# Tracing mutations in a minibinder against a bacterial SCP2 domain

The starting design was an 80-residue minibinder that laid two helices against a mostly helical patch of a bacterial SCP2 domain-containing protein. All structures and binding outcomes described here were computed, not measured.

Target sequence: MSLESATQAIRAKVGDDSGLNATLKFDMGADGVIVIDGASTPNTVSNTNTDTDCTVGITLDNLQAMLDGDLEPATGFMAGKLKVSGDMGVAMRLQRVI

Starting design: SEPEEAIRRTALRLKKAFPNPQDLSPELKEDAKELFARFVRSVAKSPEEKRVLVDAAKEALRLLLEPEEADAALDEVLAD

Here is the predicted structure of the unmutated complex.
Amino acid sequence: MSLESATQAIRAKVGDDSGLNATLKFDMGADGVIVIDGASTPNTVSNTNTDTDCTVGITLDNLQAMLDGDLEPATGFMAGKLKVSGDMGVAMRLQRVI
Amino acid sequence: SEPEEAIRRTALRLKKAFPNPQDLSPELKEDAKELFARFVRSVAKSPEEKRVLVDAAKEALRLLLEPEEADAALDEVLAD
């Protein structure tokens, strides 16, 4: 699984209006970033590393597991597989998006 | 247990993030309850464990919610 493949899966889940109403970055370190602009119409997803309302530190493998349905996002959050900085409310809303 | 500790730790993290009750909008309260509900549904391995984890979640939610709100939370998980 690649950054490109995960980005496309996220784009499909986000659609034009994810309901996130904010910006969120998945930060996989050396494996790159996926930025959701859920504040614009339409929502967009990109790999350009910008500042966002919320940053979620996660491994690419764990992100792929979430996108495949193998890791429930709430479980990832509560088990410490998602390292949140910035707006915690945005992070909690993420469970409804992916 | 590990799931119970995760529940308690998460409630403390949320209380730290939202120390003022005014910061916890009705939507955020629903998001918090849904977070714990999804967690319990995902990790509970038996009806007995589900009840234990729901009770733990209700107790943990007292850090964030009024007692009556916390006590009523997650009852739908037990009806699964």

The binder's first helix ran across target Phe77, Met78, Met88 and Met92. From its second helix, Leu35 and Phe39 also met target Met78, while binder Asp31 and Arg38 formed salt bridges with target Arg96 and Glu72, respectively.

Each candidate was made from, and compared with, the best design so far, called the parent.

## R13Q

Carrying R13Q, the binder was predicted to bind far better than the starting design. Arg13, on its first helix, had hydrogen-bonded to the backbone of target Phe77, whereas glutamine rested against target Phe77 and Met88. A shorter, uncharged side chain may suit this hydrophobic surface better. Binder Asp31 also gained contact with target Met92, and the candidate became the parent.

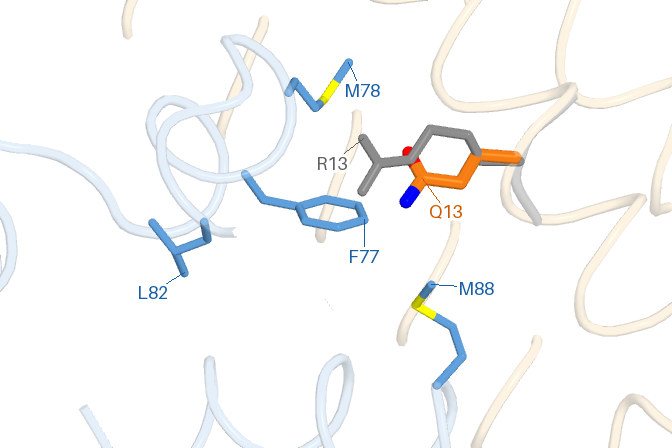
R13Q beside target Phe77, Met78 and Met88, with the old side chain gray, the new one orange and target residues blue. Each close-up shows one of several predicted models, with close polar atoms joined by dashes; the discussion ignores those that don't recur across predictions.

## S42R

The S42R candidate's modelled binding was weaker than the parent's. Ser42, on the binder's second helix, had touched target Glu72 and hydrogen-bonded to target Thr75. Arginine only grazed Thr75 and formed no salt bridge with Glu72, perhaps because it was too long for the site.

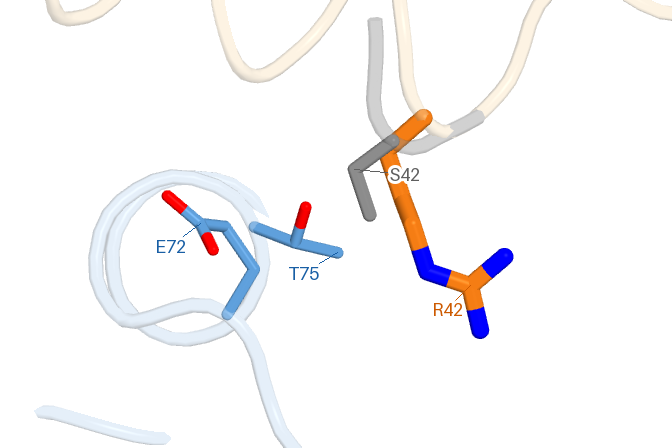
S42R near target Glu72 and Thr75.

## F36I

Following F36I, the complex was predicted to be less stable. Both side chains at this second-helix position lay against target Met78, so the contacts alone did not explain the loss.

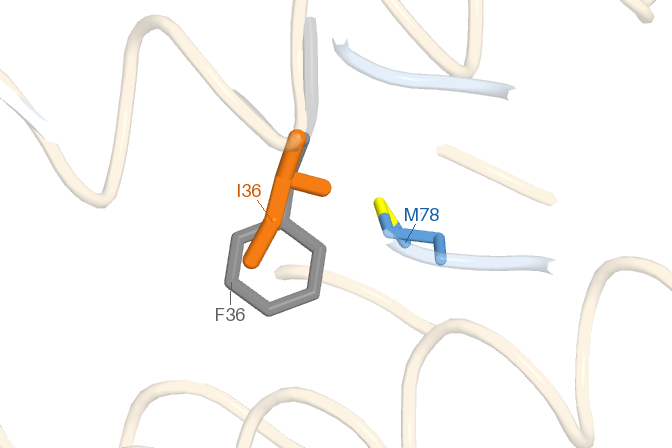
F36I beside target Met78.

## V43N

With V43N, the binder was essentially unchanged in predicted binding, and the parent stayed. On the second helix, asparagine turned a faint contact with target Thr75 into a hydrogen bond, but binder Ser42 lost its own bond to that threonine. The exchange plausibly cancelled out.

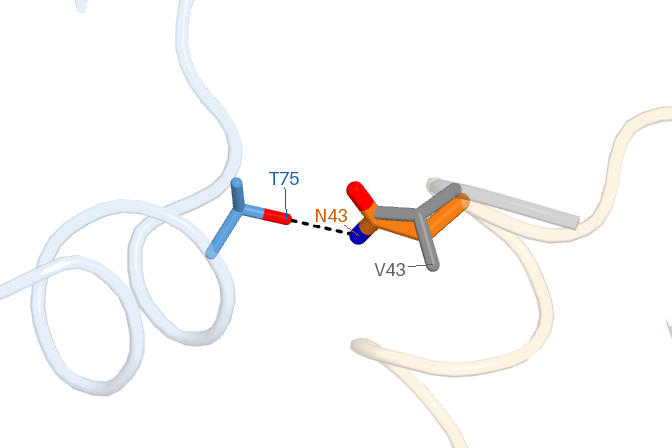
V43N next to target Thr75.

## F39V

For the F39V candidate, computed binding was weaker than the parent's. This second-helix position still reached target Met78, trading target Thr75 for Ala74. However, binder Ile7, Arg9 and Thr10 all lost hold of Met78, suggesting that the large ring had helped seat the first helix too.

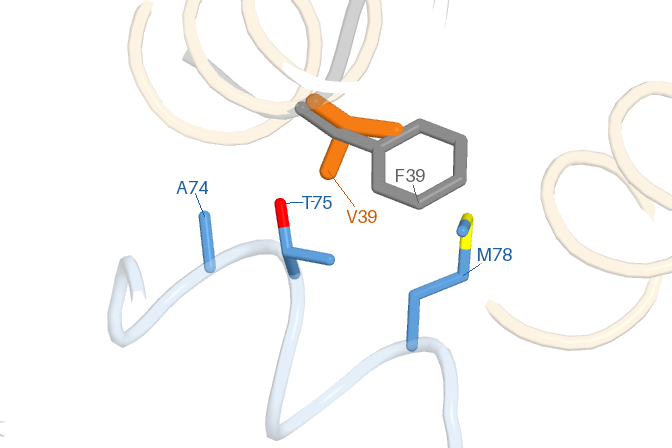
F39V among target Ala74, Thr75 and Met78.

## L14W and F39E

After L14W and F39E, the complex was predicted to be far less stable, and the binder could not be placed reliably. Its Leu14 had covered target Met88 and Met92, and its Phe39 target Thr75 and Met78. Crowding by tryptophan or burial of a charge could have been responsible, but neither mutation was tried alone.

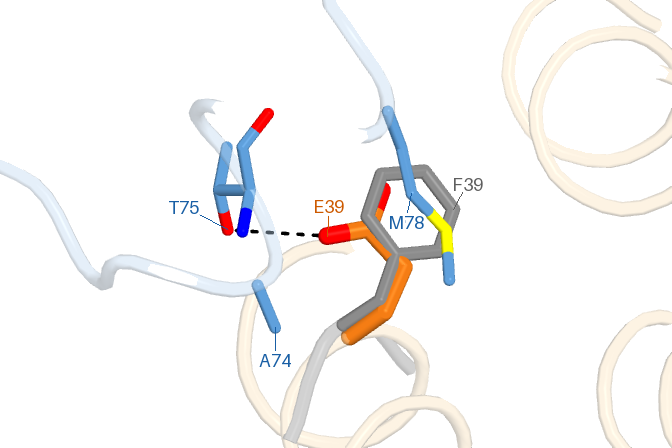
F39E with target Ala74, Thr75 and Met78.

## R9V and Q13F

Bearing R9V and Q13F on its first helix, the binder was greatly impaired in predicted binding. Valine lost Arg9's hydrogen bond to the backbone of target Met78, while phenylalanine kept glutamine's partners, target Phe77 and Met88. Binder Ile7 and Leu14 parted from target Met78 and Met92, respectively. The bulky ring may have displaced the helix, although the two mutations' effects were not separated.

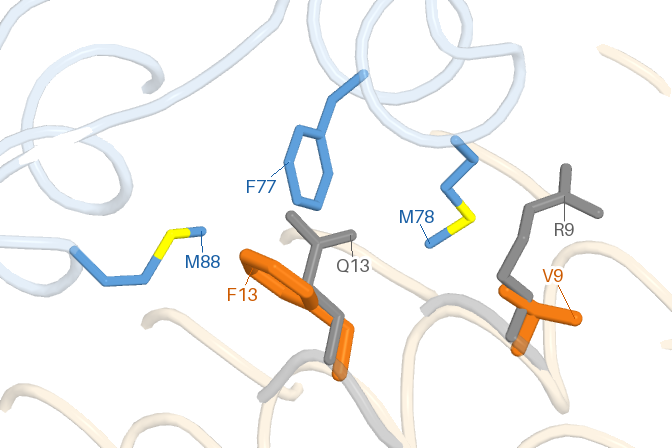
Q13F and R9V near target Phe77, Met78 and Met88.

## F18Q and A32D

The candidate combining F18Q and A32D had far weaker modelled binding than the parent, with no dependable bound arrangement. Binder Phe18, in a loop, had leaned on target Met88 and Met92, and Ala32, on the binder's second helix, had brushed Met92. Either polar replacement may have been unwelcome beside these methionines.

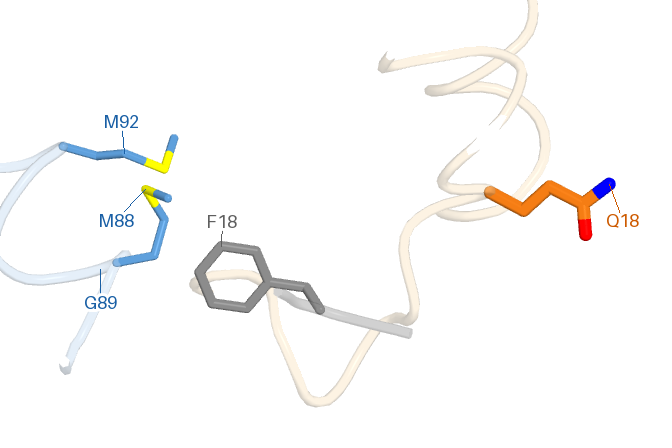
F18Q, overlaid on the earlier design's pose, near target Met88, Gly89 and Met92.

## F36M

Following F36M, the modelled complex was about equally stable, so the parent was kept. Methionine preserved the contact with target Met78, and binder Glu34 picked up target Gln95 and Arg96. A flexible chain may stand in for phenylalanine more easily than isoleucine, which branches close to the backbone.

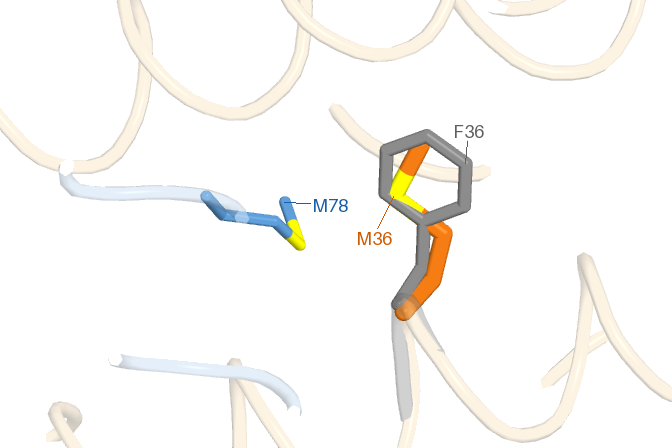
F36M alongside target Met78.

## R38L

Carrying R38L, the binder was predicted to bind far worse than the parent. Leucine still touched target Glu72 from the second helix, but could make neither arginine's salt bridge to it nor its hydrogen bond to the backbone of target Gln95. Binder Gln13 also lost its packing, so these polar links probably helped position the whole binder.

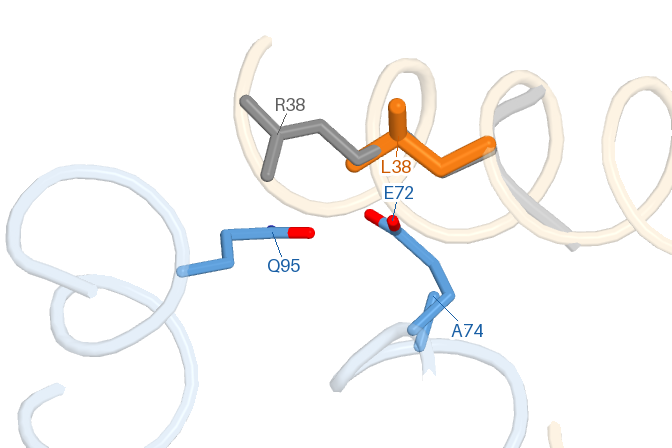
R38L among target Glu72, Ala74 and Gln95.

## A32V

The A32V candidate showed stronger computed binding and became the parent. Where alanine had scarcely reached target Met92, valine settled against it. Binder Leu28 shifted from target Gly89 to the same methionine, and binder Leu35 joined them. A little extra hydrophobic bulk apparently completed a cluster around Met92.

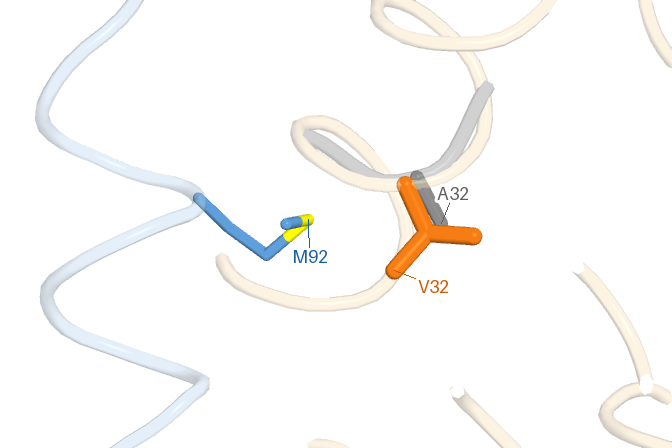
A32V beside target Met92.

## D31L

After D31L, the complex was predicted to be about as stable as before, and the mutation was not kept. On the second helix, leucine gave up the salt bridge with target Arg96 but lay along target Arg93 and Arg96. Binder Glu34 took over the salt bridge, which may have evened the balance.

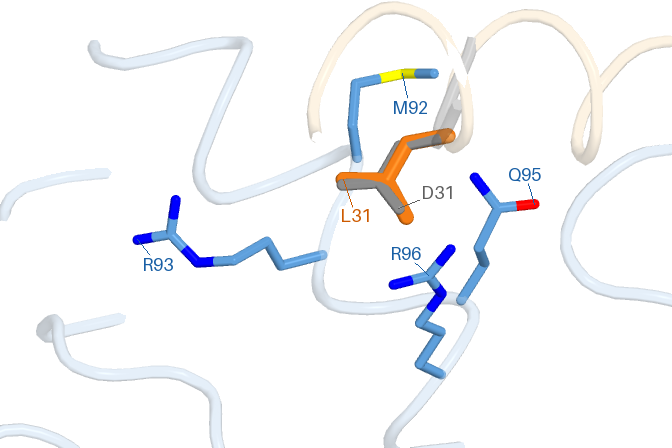
D31L near target Met92, Arg93, Gln95 and Arg96.

## R9D

With R9D, the binder's expected affinity was about unchanged, leaving the parent in place. Aspartate lost the hydrogen bond to the backbone of target Met78 and found no lasting partner. Tolerance of a charge reversal suggested that this first-helix side chain contributed little.

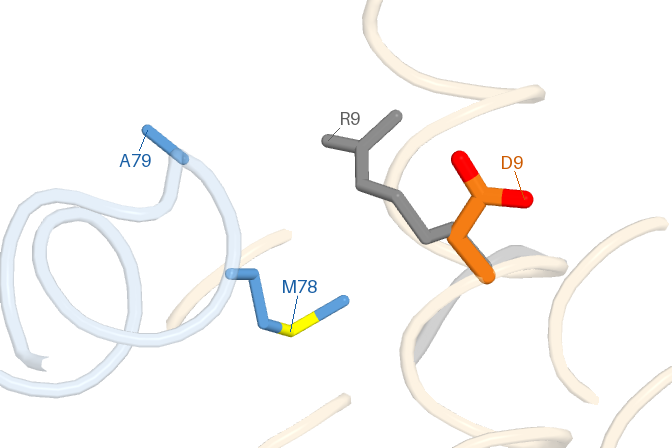
R9D near target Met78 and Ala79.

## R9Q

The R9Q candidate's predicted binding was on par with that of the parent, which again stayed. Neutral glutamine likewise dropped the bond to target Met78 without replacing it, further evidence that the bond was dispensable.

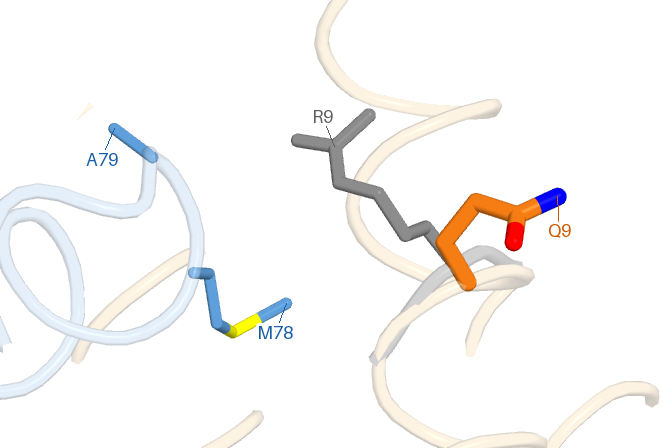
R9Q with target Met78 and Ala79.

## T10L

Following T10L, the modelled complex was less stable. Leucine kept threonine's contacts with target Phe77 and Met78, but its first-helix neighbours rearranged. Binder Ala6 gained Met78 as Ile7 and Arg9 lost it, and binder Leu14 left target Met88. The larger side chain may have nudged the helix out of its seat.

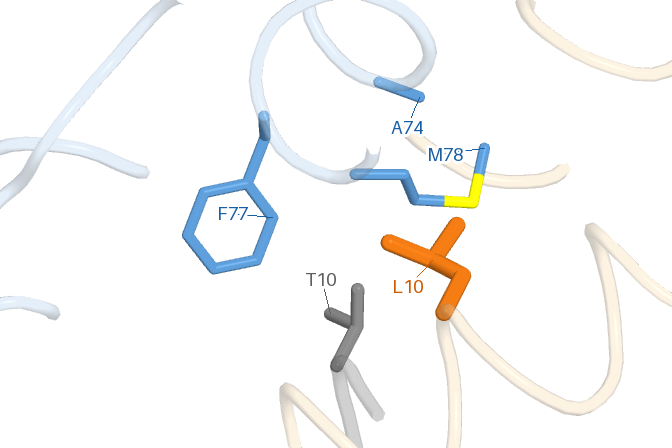
T10L among target Ala74, Phe77 and Met78.

## L35Y and R38Q

Bearing L35Y and R38Q on its second helix, the binder was severely impaired in predicted binding. Tyrosine kept most of leucine's partners and hydrogen-bonded to the backbone of target Ala91, but lost target Met78. Glutamine forfeited arginine's polar links to target Glu72 and Gln95. That loss echoed R38L and could have been enough, though tyrosine may have contributed.

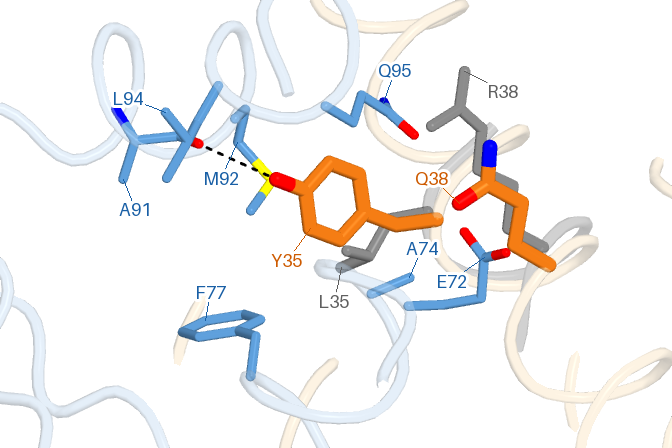
L35Y and R38Q with target Glu72, Phe77, Ala91, Met92 and Gln95.

## E27K and S42D

The candidate with E27K and S42D, both on the second helix, had stronger modelled binding and became the parent. Binder Glu27 had only skimmed target Arg96, and lysine made no persistent contact. Aspartate retained serine's contact with target Glu72 and hydrogen bond to target Thr75. Nearby, the backbone of binder Glu30 bonded to Arg96, and binder Glu34 met target Gln95 and Arg96. These indirect gains may explain the improvement, but neither mutation could be credited alone.

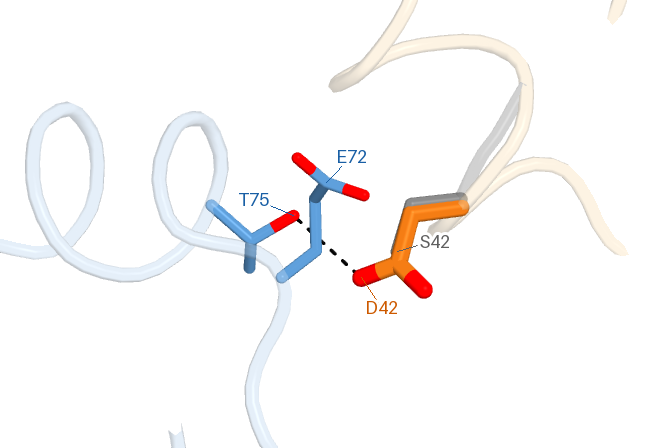
S42D beside target Glu72 and Thr75.

## D31L on the new parent

When D31L was repeated, the computed complex was about as stable as the parent's, and the mutation was again left behind. Leucine spread over target Arg93 and Arg96, while binder Glu30 lost its new hydrogen bond. Binder Glu34 once more inherited the salt bridge with Arg96, probably offsetting the losses.

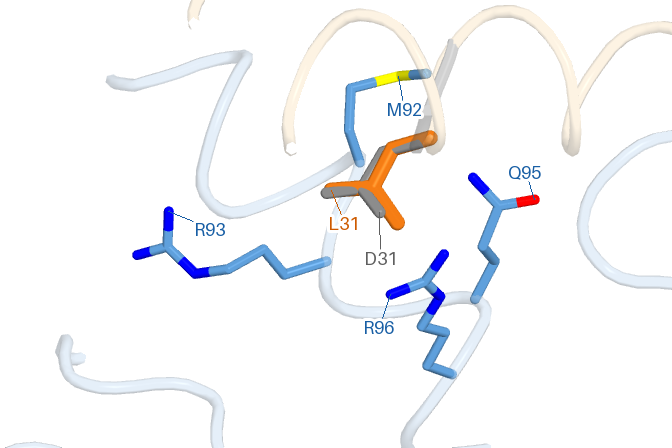
D31L among target Met92, Arg93, Gln95 and Arg96.

## F18Y

Carrying F18Y, the binder roughly matched the parent in predicted binding and did not replace it. The loop tyrosine stayed on target Met88 and added a hydrogen bond to the backbone of target Gly89. Binder Gln13, Leu14 and Ala17 lost packing, however, which may have cancelled any benefit.

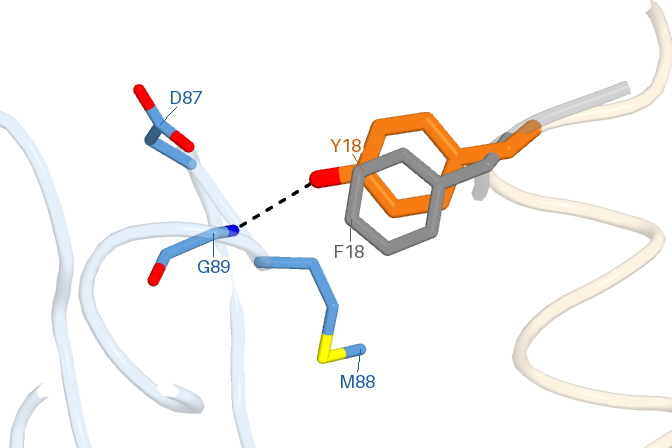
F18Y near target Asp87, Met88 and Gly89.

## The final design

The best design carried R13Q, E27K, A32V and S42D. It was predicted to bind far better than the starting design, with a confidently modelled interface.

Final sequence: SEPEEAIRRTALQLKKAFPNPQDLSPKLKEDVKELFARFVRDVAKSPEEKRVLVDAAKEALRLLLEPEEADAALDEVLAD

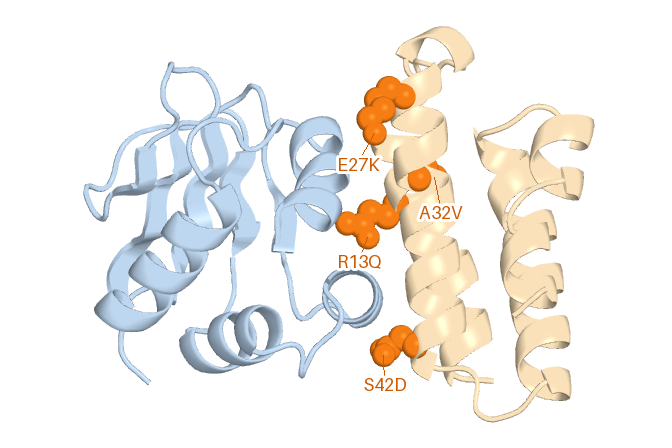
The whole final complex, with the target pale blue, the binder pale orange and side chains that differ from the start as orange spheres.

## What this target wants from a binder

The predictions favored well-fitted hydrophobic cover over target Phe77, Met78, Met88 and Met92. Binder Leu14, Leu35 and Phe39 supplied much of it, alongside an aromatic ring at position 18, valine at 32 and phenylalanine or methionine at 36. On the binder's first helix, threonine was preferred to leucine at 10 and glutamine to arginine at 13.

Around that patch, the predictions favored binder Arg38, linking target Glu72 and Gln95, and a short hydrogen-bonding side chain at 42, facing target Thr75. Binder positions 9, 31 and 43 tolerated change, and added hydrogen bonds brought no predicted gain when other contacts were lost.

The binder changes they disfavored were replacing Arg38, shrinking Phe39, and placing isoleucine at 36 or arginine at 42. Large rings at 13, 14 or 35 and polar or acidic groups at 18, 32 or 39 were also suspect, though that evidence came only from paired mutations.